User: How does a small binder grip a surface where greasy side chains, which favor burial, lie among charged ones, which need water or a partner? My target is a bacterial MPN domain-containing protein.

Target: MLILKKELFDQIVSQSRKEFPNEACGILAGKDGKVNGERSRTVEKVYAMNNTDASPSTFFMDPKGQLKVMKEIRGLGMEMIGIYHSHVASQAYPSSHDVELAFYPEVSYAIISLEDKKNPVIKSFKIQEGNIKEEEVRTE

Starting minibinder: MKEFSSMKLEIRAEEDPLTSRLVEVPDPDETDKDNMIDIARQLVRSKPDVVEARLTVDGEEFVFRKRRRRRQ

This is the structural model for those sequences.
């Protein structure tokens, strides 16, 4: 389960709308915990990243930016718990390209759909050896 | 804490231009090395125009090249 405060969700949506029609992307930093005995990961900080593809259908996070953010997350005592990107014309579900490039089995892959720009939808997935498993997202 | 004097990633794109992109790592440590290896692998796998990523850590080189197989 991924726990995402409303203000952080609003940040991601704002970024995604601003970068439309290109895919937005970024890193979710936070900590592990439990809610009712179930493992949960709480997002504590959102790092908006530059999509170097500059594309409405693919994304790649800037390597210099990735490294800088990964160092900062560790220095703050957090973990990289998620990677997010936006879909501009499709539902919140991983494409075959997204699955092929999901290198981190322990990371949540969060997808924000702007298919309906007035009603953005976020979903989160674990992607392990090509297998997609949806996980709950709670916005508080 | 940094554990290395220098760490840099050189990115070579297909053919032209001759401009390599250079990413220098500030205050590099062992975790940065592991992360840069992962980033280099992702870069050559996901970016069609990138043919090589070369990570140099205090003179030691880690070279990642694109697999040839995009065709047909």
């Amino acid at each position: 389960m991924l726990i995402l405060k409303k203000e952080l969700f609003d940040q991601i949506v704002s970024q995604s709308r601003k970068e439309f029609p290109n895919e937005a992307c970024g890193i979710l930093a936070g900590k592990d915990g439990k809610v009712n005995g179930e493992r949960s990961r709480t997002v504590e900080k959102v790092y908006a990243m530059n999509n170097t593809d500059a594309s409405p259908s693919t994304f790649f996070m800037d390597p210099k930016g990735q490294l800088k953010v990964m160092k900062e997350i560790r220095g703050l005592g957090m973990e990289m718990i998620g990677i997010y990107h936006s879909h501009v014309a499709s539902q919140a579900y991983p494409s075959s390209h997204d699955v092929e490039l999901a290198f981190y089995p322990e990371v949540s892959y969060a997808i924000i759909s702007l298919e309906d720009k007035k009603n953005p939808v976020i979903k989160s997935f674990k992607i392990q050896e090509g297998n997609i498993k949806e996980e709950e997202v709670r916005t508080e | 804490m940094k554990e290395f004097s220098s760490m840099k990633l050189e990115i070579r794109a297909e053919e032209d231009p001759l401009t390599s992109r250079l990413v220098e790592v500030p205050d590099p440590d062992e975790t940065d090395k592991d992360n840069m290896i992962d980033i280099a692998r992702q870069l050559v796998r996901s970016k069609p125009d990138v043919v090589e990523a070369r990570l140099t850590v205090d003179g030691e080189e880690f070279v990642f090249r694109k697999r040839r197989r995009r065709r047909q």

Model: It has to satisfy both kinds. The binder's first helix, helped by a strand and loops, meets the target's nonpolar F60, P63, L67 and M70, aromatic F103 and Y104, and charged D53, K71 and R74. All structures and binding effects here are computed estimates, untested by experiment.

User: The first step mutates the binder with V23->L, T31->A and N35->Y. The old residues touch target K64, R74 and M70, respectively. Does this reduce predicted binding?

Model: No, it is predicted to increase it, and this becomes the baseline. L23 adds target P63, A31 keeps R74, and Y35 spreads across L67, M70 and K71. The larger side chains plausibly bury more nonpolar surface, though no mutation can be credited alone.

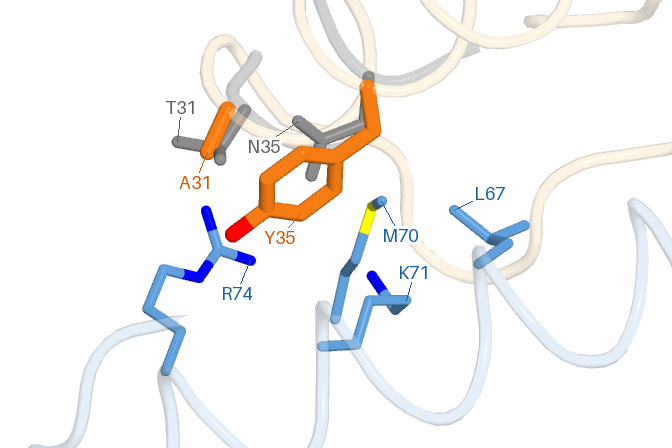
N35->Y and T31->A beside target L67, M70, K71 and R74, with old side chains gray, new ones orange and target residues blue. Only one of the repeated predictions is pictured each time, with dashes for its possible hydrogen bonds; some don't hold up in repeat predictions, and the text doesn't count them.

User: Next come V25->P, A31->V and I39->F. V25 rests on target L67, A31 on R74, and I39 on P63 and Q66. Is this variant expected to hold on more tightly?

Model: Seemingly not; its predicted grip loosens greatly, with no reliable binding position. Proline may distort the strand, or phenylalanine may crowd the interface.

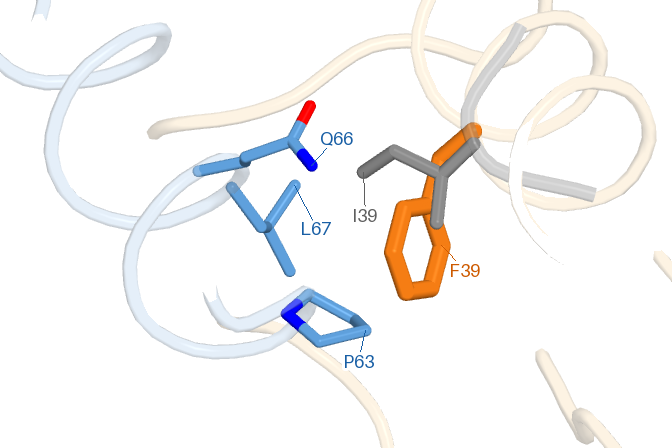
I39->F overlaid on the earlier pose, with target P63, Q66 and L67.

User: Binder L43 contacts target F60 and P63, and R45 contacts E100, L101 and F103. Is L43->V with R45->F predicted to give tighter binding, and so worth synthesizing?

Model: No, it is expected to bind far worse. V43 keeps only target F60 and F45 only F103, while binder L23 also loses P63. Valine may be too short to span that nonpolar patch.

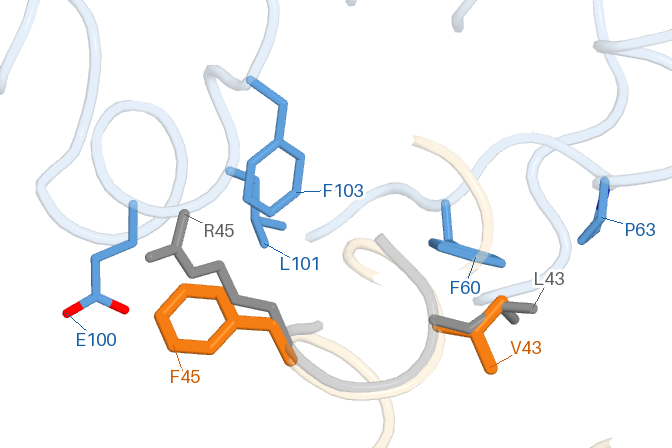
R45->F and L43->V with target F60, P63, E100, L101 and F103.

User: Binder Q42 hydrogen-bonds to target Q66 and Y104 and touches F60 and F103, while S46 meets F60 and L101. Do Q42->V and S46->G weaken or strengthen the predicted association?

Model: They weaken it in the model. V42 keeps the phenylalanine contacts but has no side-chain hydrogen bonds to offer, and G46 hardly reaches the target. Glycine may also loosen the helix.

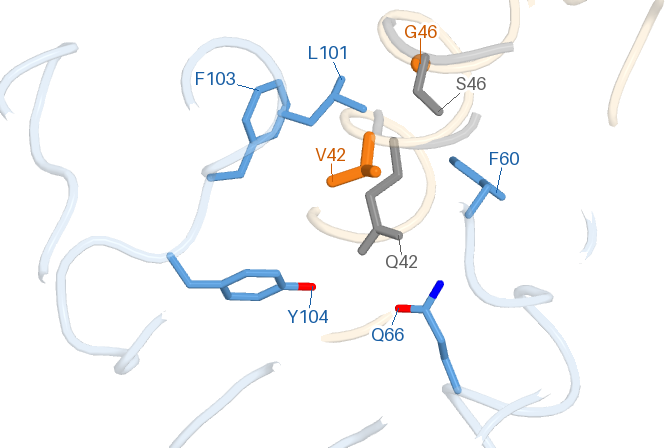
Q42->V and S46->G with target F60, Q66, L101, F103 and Y104.

User: Binder V25 lies against target L67, and D27 grazes K71. With V25->A and D27->G, would the binder be expected to lose grip?

Model: Yes, its computed grip loosens sharply. Yet A25 touches target L67 and K71, and G27 still grazes K71, so the contacts don't explain the drop.

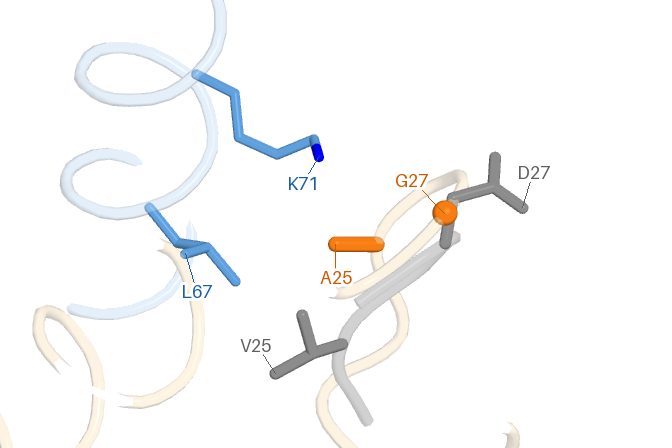
V25->A and D27->G with target L67 and K71.

User: Binder A31 touches target R74, while K47 forms a salt bridge with D53 and leans on F60. Would A31->R with K47->Q be predicted to raise or lower binding?

Model: Neither; binding is expected to stay about level, so the baseline stays. R31 touches target R74, bringing like charges close. Q47 keeps F60 and hydrogen-bonds to D53, which may stand in for the salt bridge.

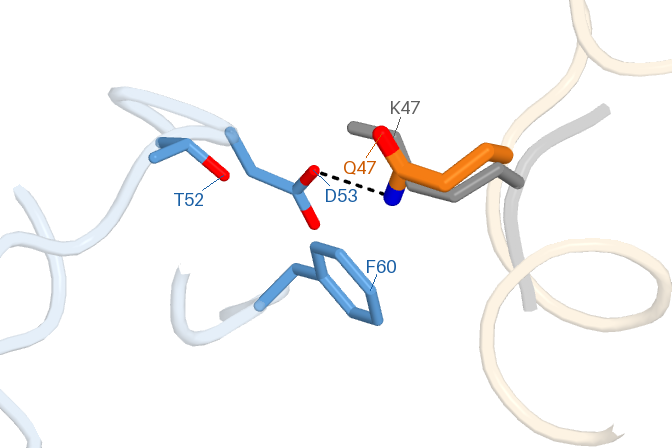
K47->Q with target T52, D53 and F60.

User: What about A31->K with D38->G? A31 touches target R74, and D38 rests on Y104 and hydrogen-bonds to it. Does the pair reduce computed binding?

Model: No, predicted binding rises greatly, and this is the new baseline. K31 still touches target R74, and G38 only skims F103 and Y104. Binder Y35 now reaches target M80 and gains a backbone hydrogen bond with Y104. Removing the aspartate may let the helix settle closer, although lysine's share is unresolved.

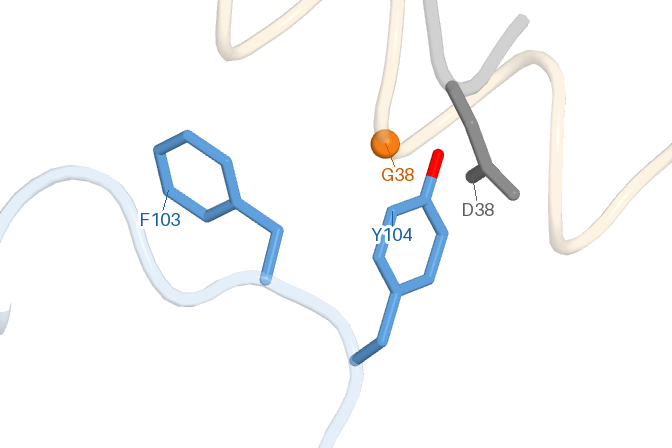
D38->G with target F103 and Y104.

User: Binder R12, D16 and F62 make no lasting target contact. Is a variant with R12->K, D16->L and F62->Y predicted to hold on more tightly?

Model: Seemingly not; its modeled grip stays similar, and it isn't kept. The replacements make no lasting contact either, which probably explains the tolerance.

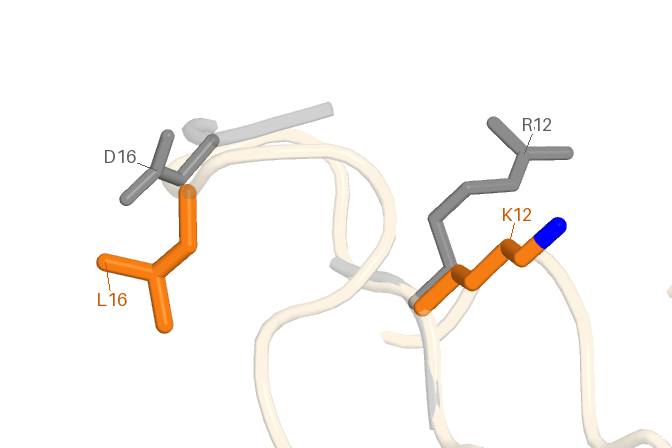
R12->K and D16->L, with no target residue near enough to draw.

User: Binder Y35 contacts target M70, M80 and Y104, M36 grazes L67, and S46 touches L101. Is the combination of Y35->L, M36->V and S46->F worth making?

Model: No, it is predicted to bind much worse. L35 touches target L67 and M70 but loses M80 and the Y104 bond, and V36 still grazes L67. F46 adds F60, H97 and E100, but binder I39 and Q42 lose hydrogen bonds, suggesting a shifted helix.

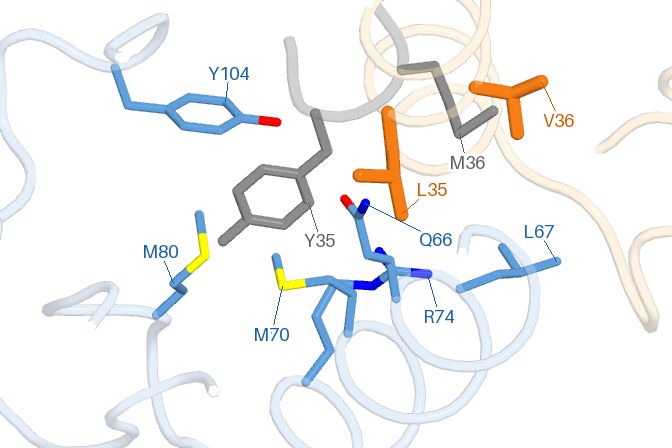
Y35->L and M36->V with target Q66, L67, M70, R74, M80 and Y104.

User: Binder D34 brushes target Y104, and R45 lies on L101 and F103. Do D34->T and R45->A weaken or strengthen the modeled association?

Model: Neither, by prediction, so the baseline stands. T34 still brushes target Y104, and A45 retains only F103. The long arginine appears dispensable.

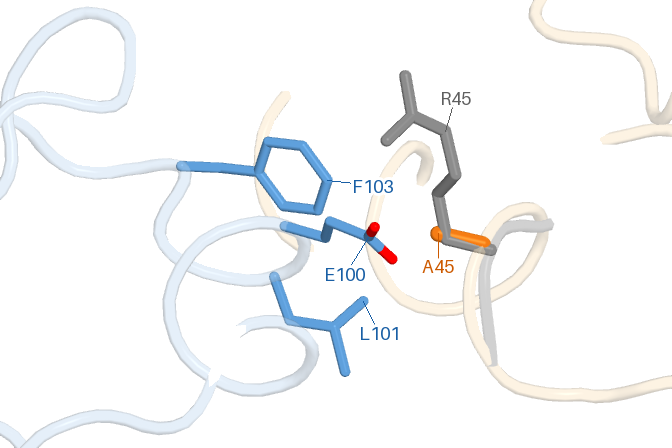
R45->A with target E100, L101 and F103.

User: Now take K31->R, M36->P and L43->I. K31 touches target R74, M36 grazes L67, and L43 covers F60 and P63. Would this variant be expected to lose grip?

Model: Yes, the predicted loss is severe, and no dependable pose emerges. Proline within a helix breaks backbone hydrogen bonding, making it a strong suspect, though isoleucine's different branching could also matter.

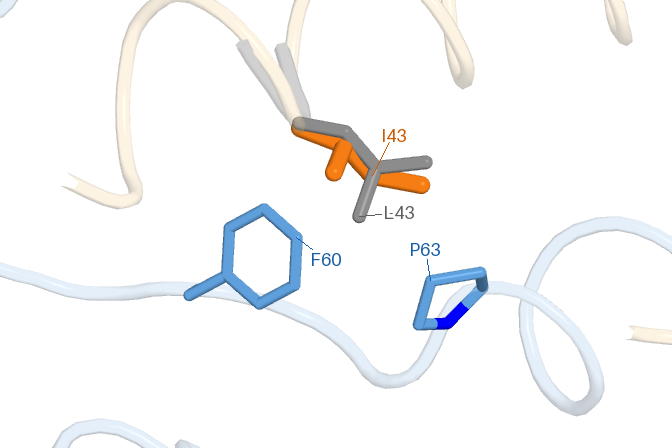
L43->I with target F60 and P63.

User: Binder R41 touches target F103, and S46 touches L101. Would R41->S with S46->F be expected to raise or lower binding?

Model: Lower it, according to the prediction. S41 keeps target F103, and F46 spreads over F60, H97, E100, L101 and F103. However, binder R45 loses L101 and F103, and I39 loses its backbone bond with Y104. The ring may gain its contacts by displacing others.

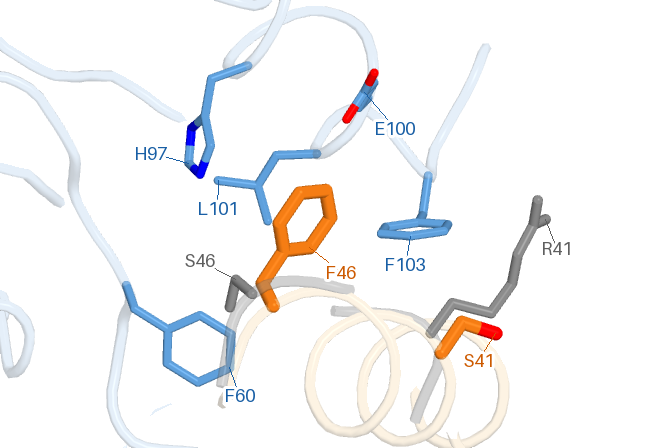
S46->F and R41->S with target F60, H97, E100, L101 and F103.

User: Binder L23 contacts target P63, K64 and L67, L43 contacts F60 and P63, and R45 contacts L101 and F103. Do L23->K, L43->R and R45->K reduce modeled binding?

Model: Yes, drastically in the prediction, which cannot place the binder with confidence. Swapping leucines for charged residues against a largely nonpolar surface is probably costly.

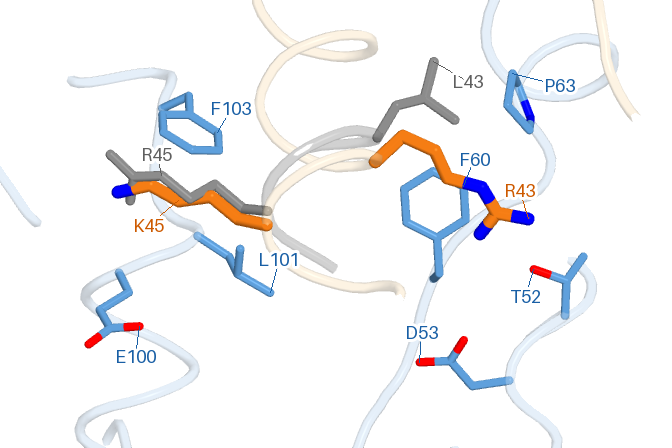
R45->K and L43->R with target T52, D53, F60, P63, E100, L101 and F103.

User: Consider E24->D, Y35->H and R45->K. E24 skims target L67, Y35 meets M70, M80 and Y104, and R45 meets L101 and F103. Is the predicted hold tighter?

Model: Seemingly not; the computed grip is similar, and the baseline remains. D24 still skims target L67, and K45 adds E100. H35 loses M80 but keeps M70 and the backbone bond with Y104, so a smaller aromatic ring may suffice.

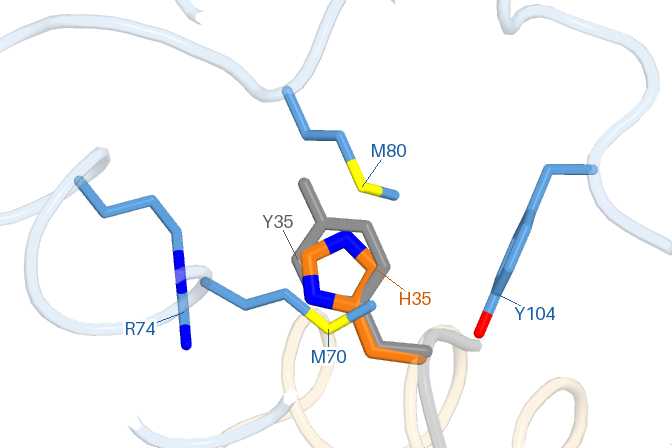
Y35->H with target M70, R74, M80 and Y104.

User: Binder D29 makes a salt bridge with target R74, and L43 sits on F60 and P63. Is D29->F with L43->A worth synthesizing?

Model: No, it is expected to bind far worse, and the model finds no convincing arrangement. Phenylalanine cannot form that salt bridge, and alanine likely leaves a gap where leucine sits.

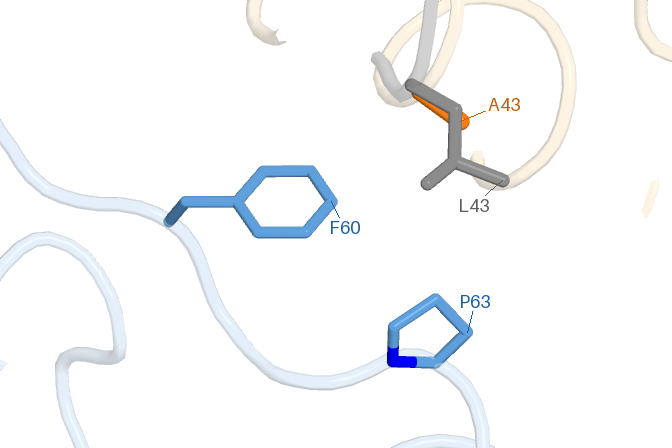
L43->A with target F60 and P63.

User: Binder P26 makes a backbone hydrogen bond with target K71, and G38 skims F103 and Y104. Do P26->D and G38->D weaken or strengthen the computed association?

Model: They are predicted to weaken it greatly. D26 keeps the K71 bond. D38 presses on target Y104, while binder Y35 loses M80 and its bond with Y104. This reverses gains that accompany D38->G and supports a need for space there, though losing proline may contribute.

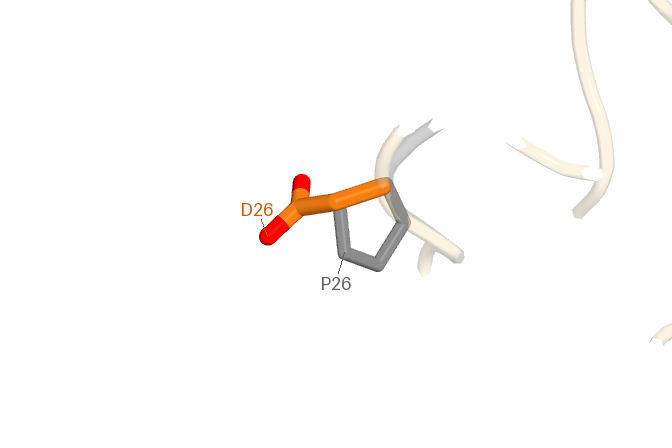
P26->D, with the old binder overlaid on the new pose and no target residue near enough to draw.

User: Binder K31 touches target R74, D32 forms salt bridges with K71 and R74, and Y35 meets M70, M80 and Y104. Would K31->W, D32->E and Y35->S be expected to cost grip?

Model: Yes, a great deal of predicted grip, leaving the pose uncertain. Serine cannot cover the methionines as a ring does, and the longer glutamate or bulky tryptophan may upset the charge pairing.

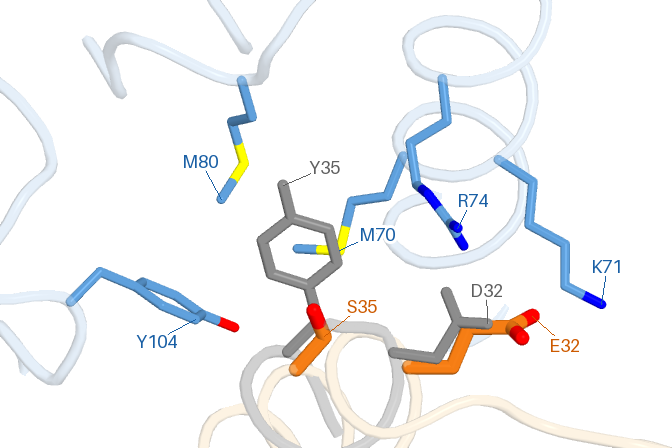
Y35->S and D32->E with target M70, K71, R74, M80 and Y104.

User: Binder M1 grazes target R74, D27 has a backbone bond with K71, and L43 touches F60 and P63. Would M1->Q, D27->N and L43->F be predicted to raise or lower binding?

Model: Lower it, and the computed drop is large. Q1 has no lasting contact, but N27 and F43 keep their predecessors' partners, so the contacts explain little. Poor ring fit or the lost negative charge could be responsible.

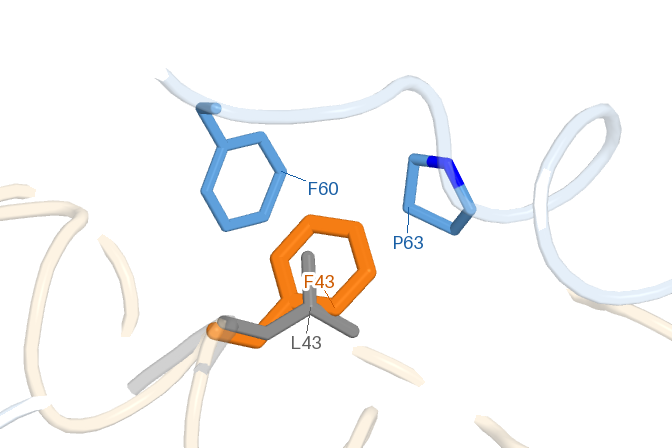
L43->F with target F60 and P63.

User: Binder K31 touches target R74, and Q42 hydrogen-bonds to Q66 and touches F103. Do K31->L and Q42->E reduce predicted binding?

Model: Yes, heavily in the model, with no trustworthy pose. Glutamate lacks glutamine's hydrogen-bond donor and may bury an unpaired charge, though leucine's effect isn't separable.

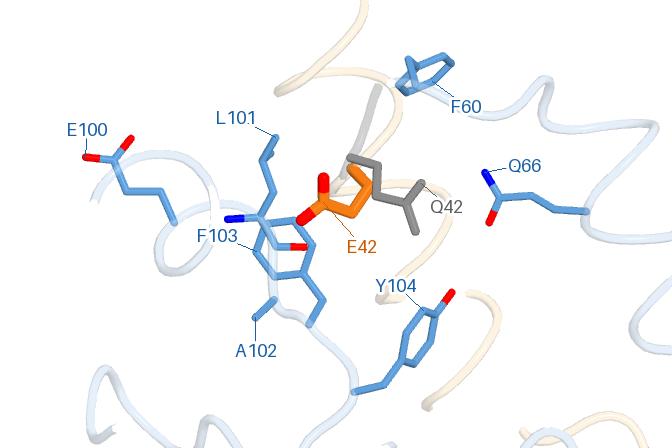
Q42->E overlaid on the earlier pose, with target F60, Q66, E100, L101, A102, F103 and Y104.

User: Which design comes out best?

Model: The baseline from the seventh step, carrying V23->L, T31->K, N35->Y and D38->G. It is predicted to bind far better than the start, with a confidently modeled interface.

Final sequence: MKEFSSMKLEIRAEEDPLTSRLLEVPDPDEKDKDYMIGIARQLVRSKPDVVEARLTVDGEEFVFRKRRRRRQ

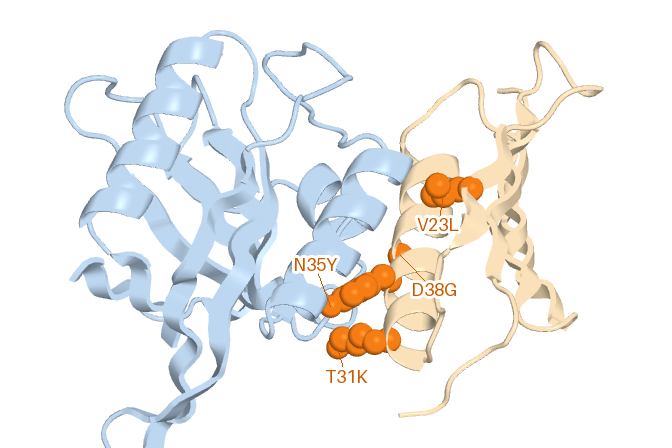
The final complex, with the target pale blue, the binder pale orange and side chains that differ from the start as orange spheres.

User: So what does this target want from a binder?

Model: The predictions favor nonpolar binder residues L23, V25, I39 and L43 over the target's F60, P63, L67 and M70. Every variant replacing L43 fares far worse, although each carries other mutations. They also favor an aromatic ring at binder position 35 against target M70, glycine at 38 to leave room for target Y104, and neutral Q42 to hydrogen-bond with target Q66.

Around that core, the best model pairs binder D29 and D32 with target R74, D32 also with K71, and binder K47 with target D53. Binder position 45 accepts alanine or lysine, and position 47 appears to tolerate glutamine.

With the caution that all the mutations come in groups, the predictions argue against charges in the nonpolar core, aspartate at 38, glutamate at 42, a bulky ring at 46, and new prolines in the binder's contacting helix or strand.